# Mutating a nanobody against a HAD family hydrolase

The starting design is a nanobody modelled against a HAD family hydrolase from the Terrabacteria group.

Target sequence: MDKFQSLPDNLPKVERMRPEIEAIFIDLGNTMRVLVKDEAHQSQARKKIAELVGSQESPEELCQRIDEGYKTYRKWAFQTMIEAPESELWSRWLLPEYPAEQLAPIAAELTYQFRQSNGRRELQKDARQVVVELDRRGYRLGIISNVISSKEIPDWLEADGFSPYFKSVILSSLLGRRKPDPEVYWEAARRIGVVPEKCVYVGDNPARDVVGTRDAGFGMIILLMNAQALAKDPPKGETMPDLIIHGFSELLDVFPGR

Starting nanobody: QVQLQESGGGTVQPGGSLKLSCSAAPEIPSDRSTRGWFRQAPGQEREFVAGIIPKFDLTYYADSVKGRFTISRDNAMNAVYLQMNSVKAEDTAVYYCAAVLILIRTPEEELFDYWGQGTQVTVSS

This is the structural model for those sequences.
Amino acid sequence: MDKFQSLPDNLPKVERMRPEIEAIFIDLGNTMRVLVKDEAHQSQARKKIAELVGSQESPEELCQRIDEGYKTYRKWAFQTMIEAPESELWSRWLLPEYPAEQLAPIAAELTYQFRQSNGRRELQKDARQVVVELDRRGYRLGIISNVISSKEIPDWLEADGFSPYFKSVILSSLLGRRKPDPEVYWEAARRIGVVPEKCVYVGDNPARDVVGTRDAGFGMIILLMNAQALAKDPPKGETMPDLIIHGFSELLDVFPGR
Amino acid sequence: QVQLQESGGGTVQPGGSLKLSCSAAPEIPSDRSTRGWFRQAPGQEREFVAGIIPKFDLTYYADSVKGRFTISRDNAMNAVYLQMNSVKAEDTAVYYCAAVLILIRTPEEELFDYWGQGTQVTVSS
């Protein structure tokens, strides 16, 4: 009896090796949502981009140049861990031949349409039920995502009824910084009101989602990776998470309740 | 040297119960491994039965055994167990314990690196 009463609070019992988790942060891409090819959706987005800038080029030719500029931007953003403001993204990287004064007032709409030109986003199977159930179980939920569009995710959360469930939403386009910078995770934890050691991050990418989260001191790091993703990019060494799961609904097995 | 050792197999009547044990050598520590039970009936491919990540006491089951079988662990003994209740004739098989040194919730046998020699379970009236 007294043996268990004398144990310090910071010495977990064997059967409680899992940290006490209060907050769960979820990535969007390849975690909560998937990109689906939809030619009509993508073609409409490309046409909208050409209309917005007044281009005489075909939408496809214009967007091919934008895609090439984006590849260069991604290398810079990865190296610096900075997410550029949308106006700078367009005037410096994506359409530098256009006047910055023309691009700045339409940059948010251009960025939204550029995202649509890559495909349509759909929820993972059962994602809504999982989010609702984790909330019912008493976990505080948040989002941490690298996304160039400032309006896409806030508009989607509101339109799809997710706003009541996510208490902290960190988007690189709004913060100006990207994963794996630990500042991203510290800001997320601060906004949700939970110390990092009681926070979980659920991502999909060993290099991007593990090291920064560990540097930030999160209590648990989960990667959602199916067999194909594991074969392509196996976690190892510093990129090894605390747990790998194959499907989003498996979070309900991991987090039974507060 | 034997890294995983099953025990507890035998004959049991339909509707009865049986408990299988699997002890692991120190190179398969419970805090860094995923453990599983698989089974193979004559003429059948080996199939997943139940899994556990002992560090988290996280358990998962094949649909065919949910509600009847329970996987558990004893971390001090570096052991996992399979409690088989309400057994059926189709539960007759050689039962293998397996392990991998990754904390992963998986039913896929290809991801398990360590295997025991198996223990026979026979459900017979």

All structures and binding effects here are computed predictions, not experimental results. Numbering runs sequentially along each chain, without an antibody scheme, and residues are the nanobody's unless marked as the target's.

In CDR3, the backbones of L103 and R105 hydrogen-bond to that of target strand residue I244. I102 and I104 rest against that residue, and I102 also meets target M240. R105 forms salt bridges with target E250 and D253, while T106 hydrogen-bonds to target H246. In CDR2, F56 lies against target R18 and M220, and L58 against target V254. Framework R73 hydrogen-bonds to the backbone of target E15.

Each variant is built on and compared with the reference, the best design so far.

## I to Y at position 104, R to L at position 105

I104 touches target I244, and R105 pairs with target E250 and D253. Do these mutations favour binding or disfavour it?

Prediction: They strongly disfavour it, and no reliable pose emerges. Leucine cannot form salt bridges and tyrosine may crowd the strand, so either could be responsible.

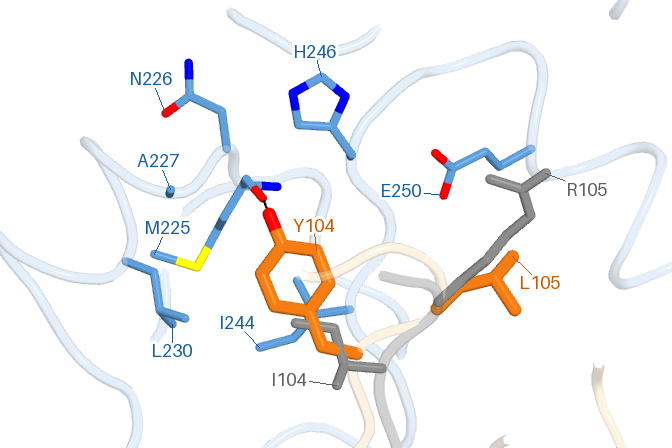
I to Y at position 104 and R to L at position 105 near target I244, H246 and E250, with old side chains gray, new ones orange and target residues blue. Each close-up shows one of several predicted models, with close polar atoms joined by dashes; a bond that most other predictions lack is treated as absent in the text.

## I to A at position 102, E to R at position 108

I102 lies against target M240 and I244, while E108 grazes target A227 and H246. Could this pair weaken the interaction?

Prediction: Yes, it likely weakens it greatly. The nanobody cannot be placed with confidence. Alanine may give up useful hydrophobic contact, though the charge reversal could also matter.

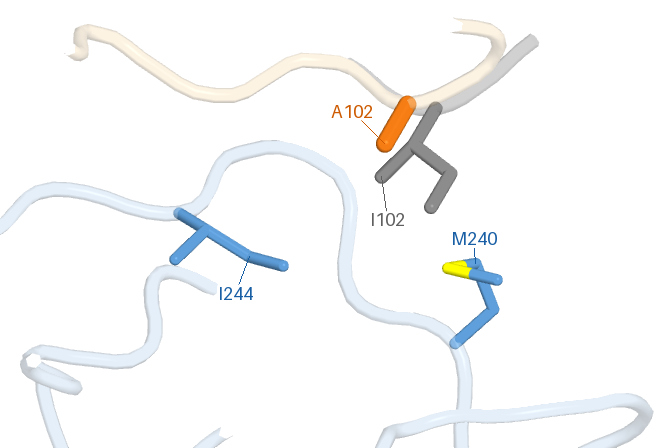
I to A at position 102 beside target M240 and I244.

## L to I at position 111

L111, in CDR3, only brushes target H246. I need a binder at least as good as the reference. Does this variant clear that bar?

Prediction: No, it falls far short and has no dependable pose. So faint a contact hardly explains this; isoleucine's branching near the backbone may disturb the loop.

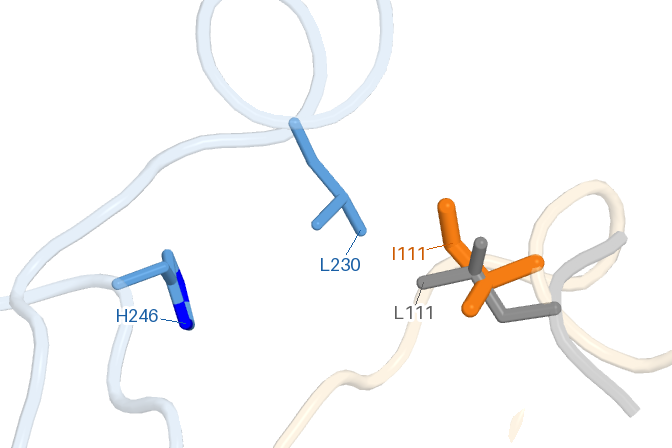
L to I at position 111 beside target L230 and H246.

## F to Q at position 56

F56 rests on target R18 and M220. Does glutamine favour binding or disfavour it?

Prediction: It disfavours it heavily, leaving the pose uncertain. A flexible polar amide probably cannot replace a flat ring against methionine and the hydrocarbon stretch of arginine.

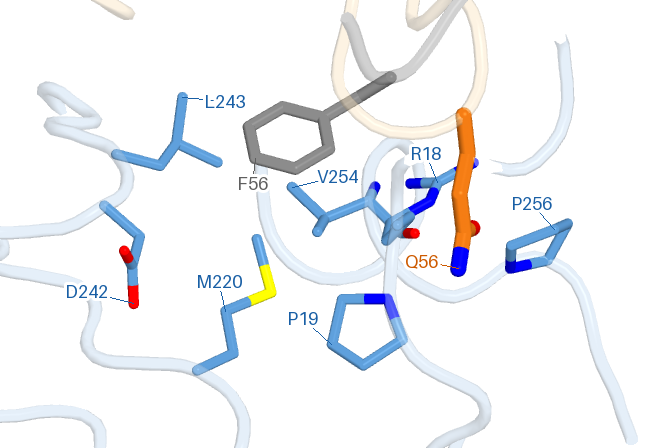
F to Q at position 56, overlaid on the earlier pose, near target R18 and M220.

## I to L at position 104, E to L at position 109

I104 contacts target I244, while E109 has no steady partner. Could these mutations weaken the interaction?

Prediction: Yes, they likely do. In a shifted pose, L104 touches target I244 and H246, and CDR2 gains contact with target L243 and D253. However, R105 loses its backbone hydrogen bond, and T106 its bond to target H246. The added packing apparently fails to compensate.

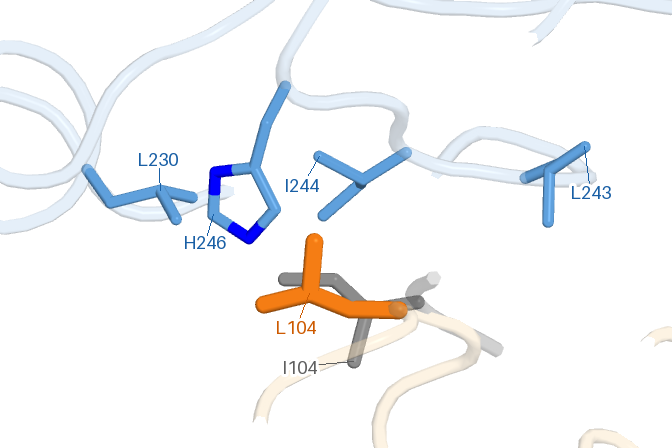
I to L at position 104 near target I244 and H246.

## P to S at position 29

P29, in CDR1, makes no lasting target contact. Is the serine variant at least as good as the reference?

Prediction: Yes, it roughly matches it. The pose shifts, but S29 also finds no partner, which may explain the tolerance. The starting design remains the reference.

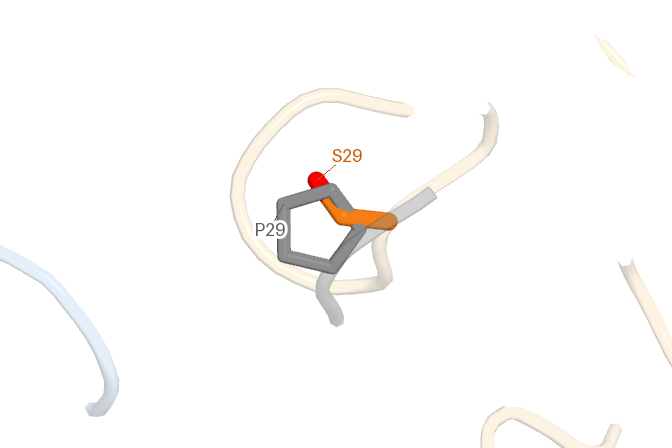
P to S at position 29, with no target residue close enough to draw.

## L to V at position 103, L to R at position 111

L103 bonds through its backbone to target I244, and L111 grazes target H246. Does this pair favour binding or disfavour it?

Prediction: It strongly disfavours it. The pose moves, V103 keeps the bond and touches target residues M240 through L243, and F56 reaches target P19. R111 has no steady contact. The loss might stem from position 111, but the contacts do not explain its size.

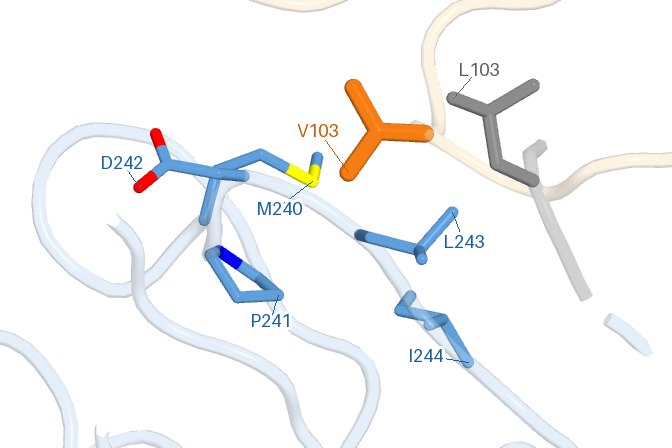
L to V at position 103 along target residues M240 through I244.

## F to D at position 56, L to W at position 58

F56 covers target R18 and M220, and L58 meets target V254. Could these mutations weaken the interaction?

Prediction: Yes, probably severely, and no trustworthy pose results. Aspartate might complement target R18 but removes the ring, while tryptophan may be too bulky. Their effects cannot be separated.

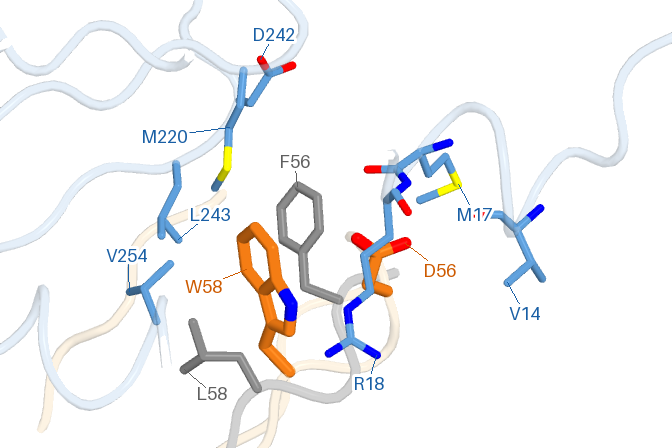
F to D at position 56 and L to W at position 58 near target R18, M220 and V254.

## L to Y at position 111

L111 makes only glancing contact with target H246. I need to equal the reference at least. Does tyrosine clear that bar?

Prediction: Yes, and surpasses it, becoming the new reference. The pose adjusts, and Y111 settles against target L230 and H246. Its ring plausibly spans a gap that leucine leaves open.

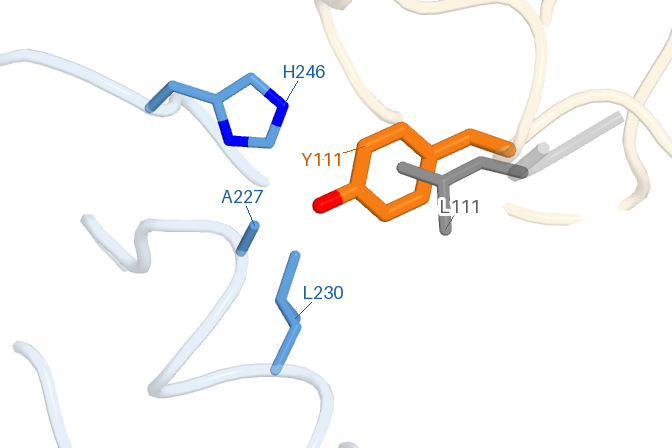
L to Y at position 111 near target A227, L230 and H246.

## L to S at position 103

L103 now touches target D242, besides its backbone bond to target I244. Does serine favour binding or disfavour it?

Prediction: It favours it, and is carried forward. S103 keeps the bond, and both it and L58 now contact target L243. A small polar side chain may suit the acidic neighbour better and let the backbone sit more comfortably.

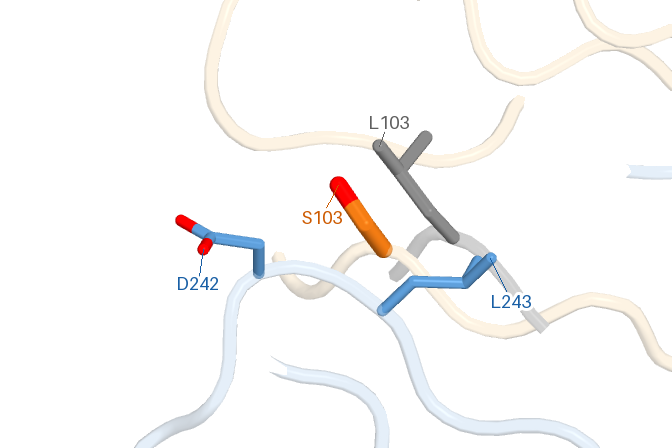
L to S at position 103 beside target D242 and L243.

## L to R at position 101, Y to L at position 111

L101, in CDR3, has no steady partner, while Y111 rests on target L230 and H246. Could this pair weaken the interaction?

Prediction: Unlikely; it should strengthen it, and both mutations enter the reference. R101 makes no stable contact, and the restored L111 only skims target L230 and H246. The contacts do not explain the gain, and neither mutation alone can be credited.

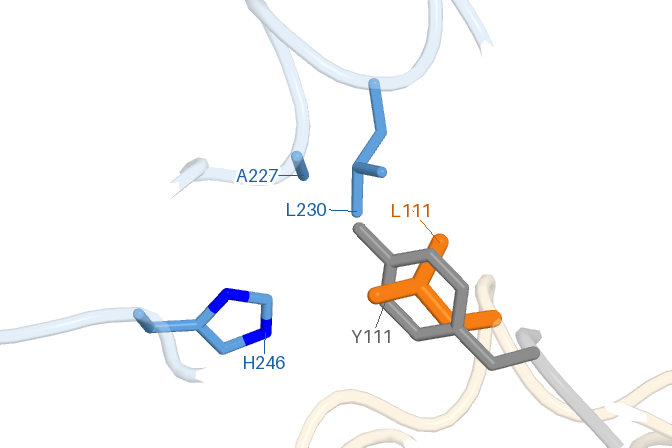
Y to L at position 111 near target L230 and H246.

## D to Q at position 57, R to K at position 105

D57, in CDR2, grazes target R16. R105 bonds to target I244 and pairs with target E250 and D253. Does this variant at least match the reference?

Prediction: No, it falls short. K105 keeps the backbone bond and salt bridges, but Q57 has no steady contact. As the pose shifts, F56 gains target L243 while L58 loses target L243 and V254. Preserving the salt bridges appears insufficient.

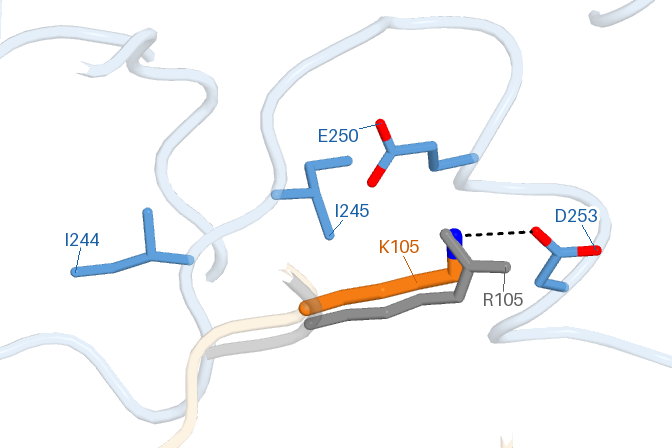
R to K at position 105 near target E250 and D253, with the old binder overlaid on the new pose.

## D to E at position 57, L to A at position 111

D57 lightly touches target R16, as L111 does target L230 and H246. Do these mutations favour binding or disfavour it?

Prediction: They disfavour it sharply. The pose moves, and neither new residue holds a contact. Such faint lost contacts explain little, so loop shape may be involved.

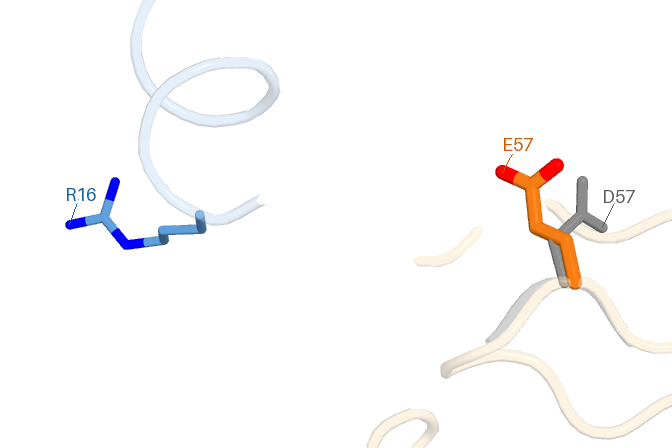
D to E at position 57 near target R16.

## L to R at position 58

L58 sits against target L243 and V254. Could arginine weaken the interaction?

Prediction: Yes, likely by a wide margin, with no convincing pose. Despite acidic target residues nearby, a long charged side chain probably suits this hydrophobic patch poorly.

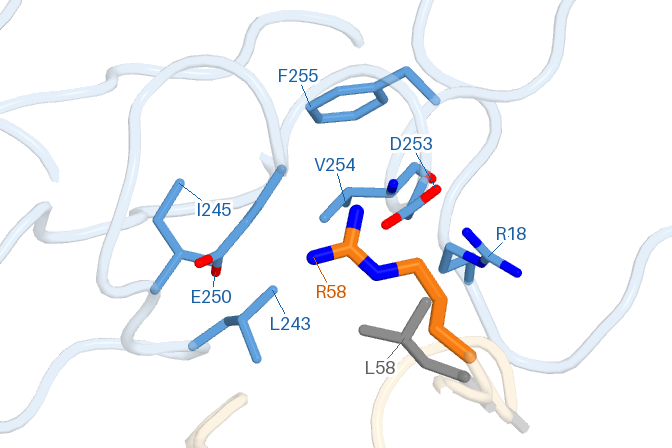
L to R at position 58, overlaid on the earlier pose, near target L243, D253 and V254.

## D to P at position 57

D57 just reaches target R16. I need a binder no worse than the reference. Does proline deliver one?

Prediction: No, it falls far short. P57 has no steady partner, and the shifted pose separates L58 and S103 from target L243. I53 meets that residue instead, S103 hydrogen-bonds to the backbone of target D242, and R105 leans on target D253. Proline's rigidity may distort CDR2 enough to outweigh these gains.

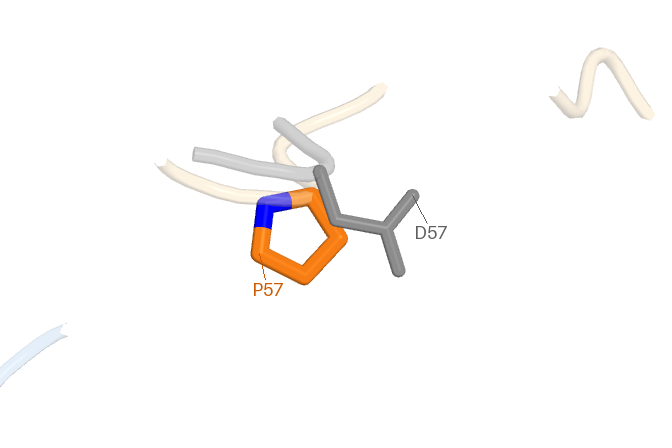
D to P at position 57, with the old binder overlaid on the new pose and no target residue close enough to draw.

## K to R at position 55, I to L at position 104

K55, in CDR2, brushes target M17 and D242, while I104 lies against target I244 and H246. Does this pair favour binding or disfavour it?

Prediction: It strongly disfavours it, and the placement becomes unreliable. Both variants with L104 fare worse, suggesting that isoleucine's shape matters, although each carries another mutation.

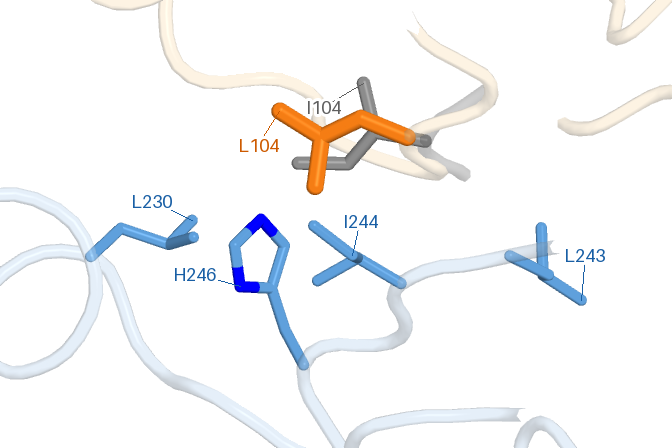
I to L at position 104 near target L230, I244 and H246.

## The resulting design and what the target wants

The best design carries L to R at position 101 and L to S at position 103, with position 111 back to leucine. It has a confidently modelled interface and is predicted to bind far better than the start.

Final nanobody: QVQLQESGGGTVQPGGSLKLSCSAAPEIPSDRSTRGWFRQAPGQEREFVAGIIPKFDLTYYADSVKGRFTISRDNAMNAVYLQMNSVKAEDTAVYYCAAVRISIRTPEEELFDYWGQGTQVTVSS

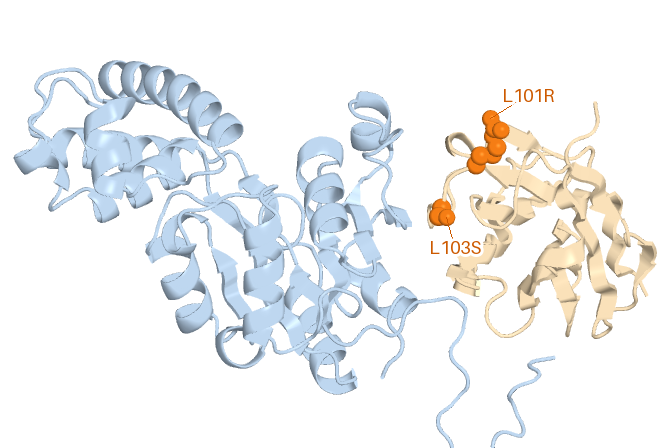
The final complex, with the target pale blue, the binder pale orange and side chains that differ from the start as orange spheres.

The predictions favour a CDR3 whose backbone pairs with target I244 at positions 103 and 105, with serine preferred over leucine at 103. The best design retains hydrophobic I102 and I104 against target M240 and I244, T106 bonded to target H246, and positive R105 facing target E250 and D253. In CDR2, the predictions favour an aromatic ring at 56 against target R18 and M220, and leucine at 58 against target L243 and V254.

They disfavour polar or charged replacements at 56 and 58, proline at 57 and isoleucine at 111. Lightly touching positions can be sensitive: aspartate fares best at 57, and tyrosine or leucine at 111, depending on the accompanying mutations. Replacing I102, I104 or R105 also looks risky, though that evidence comes only from paired mutations.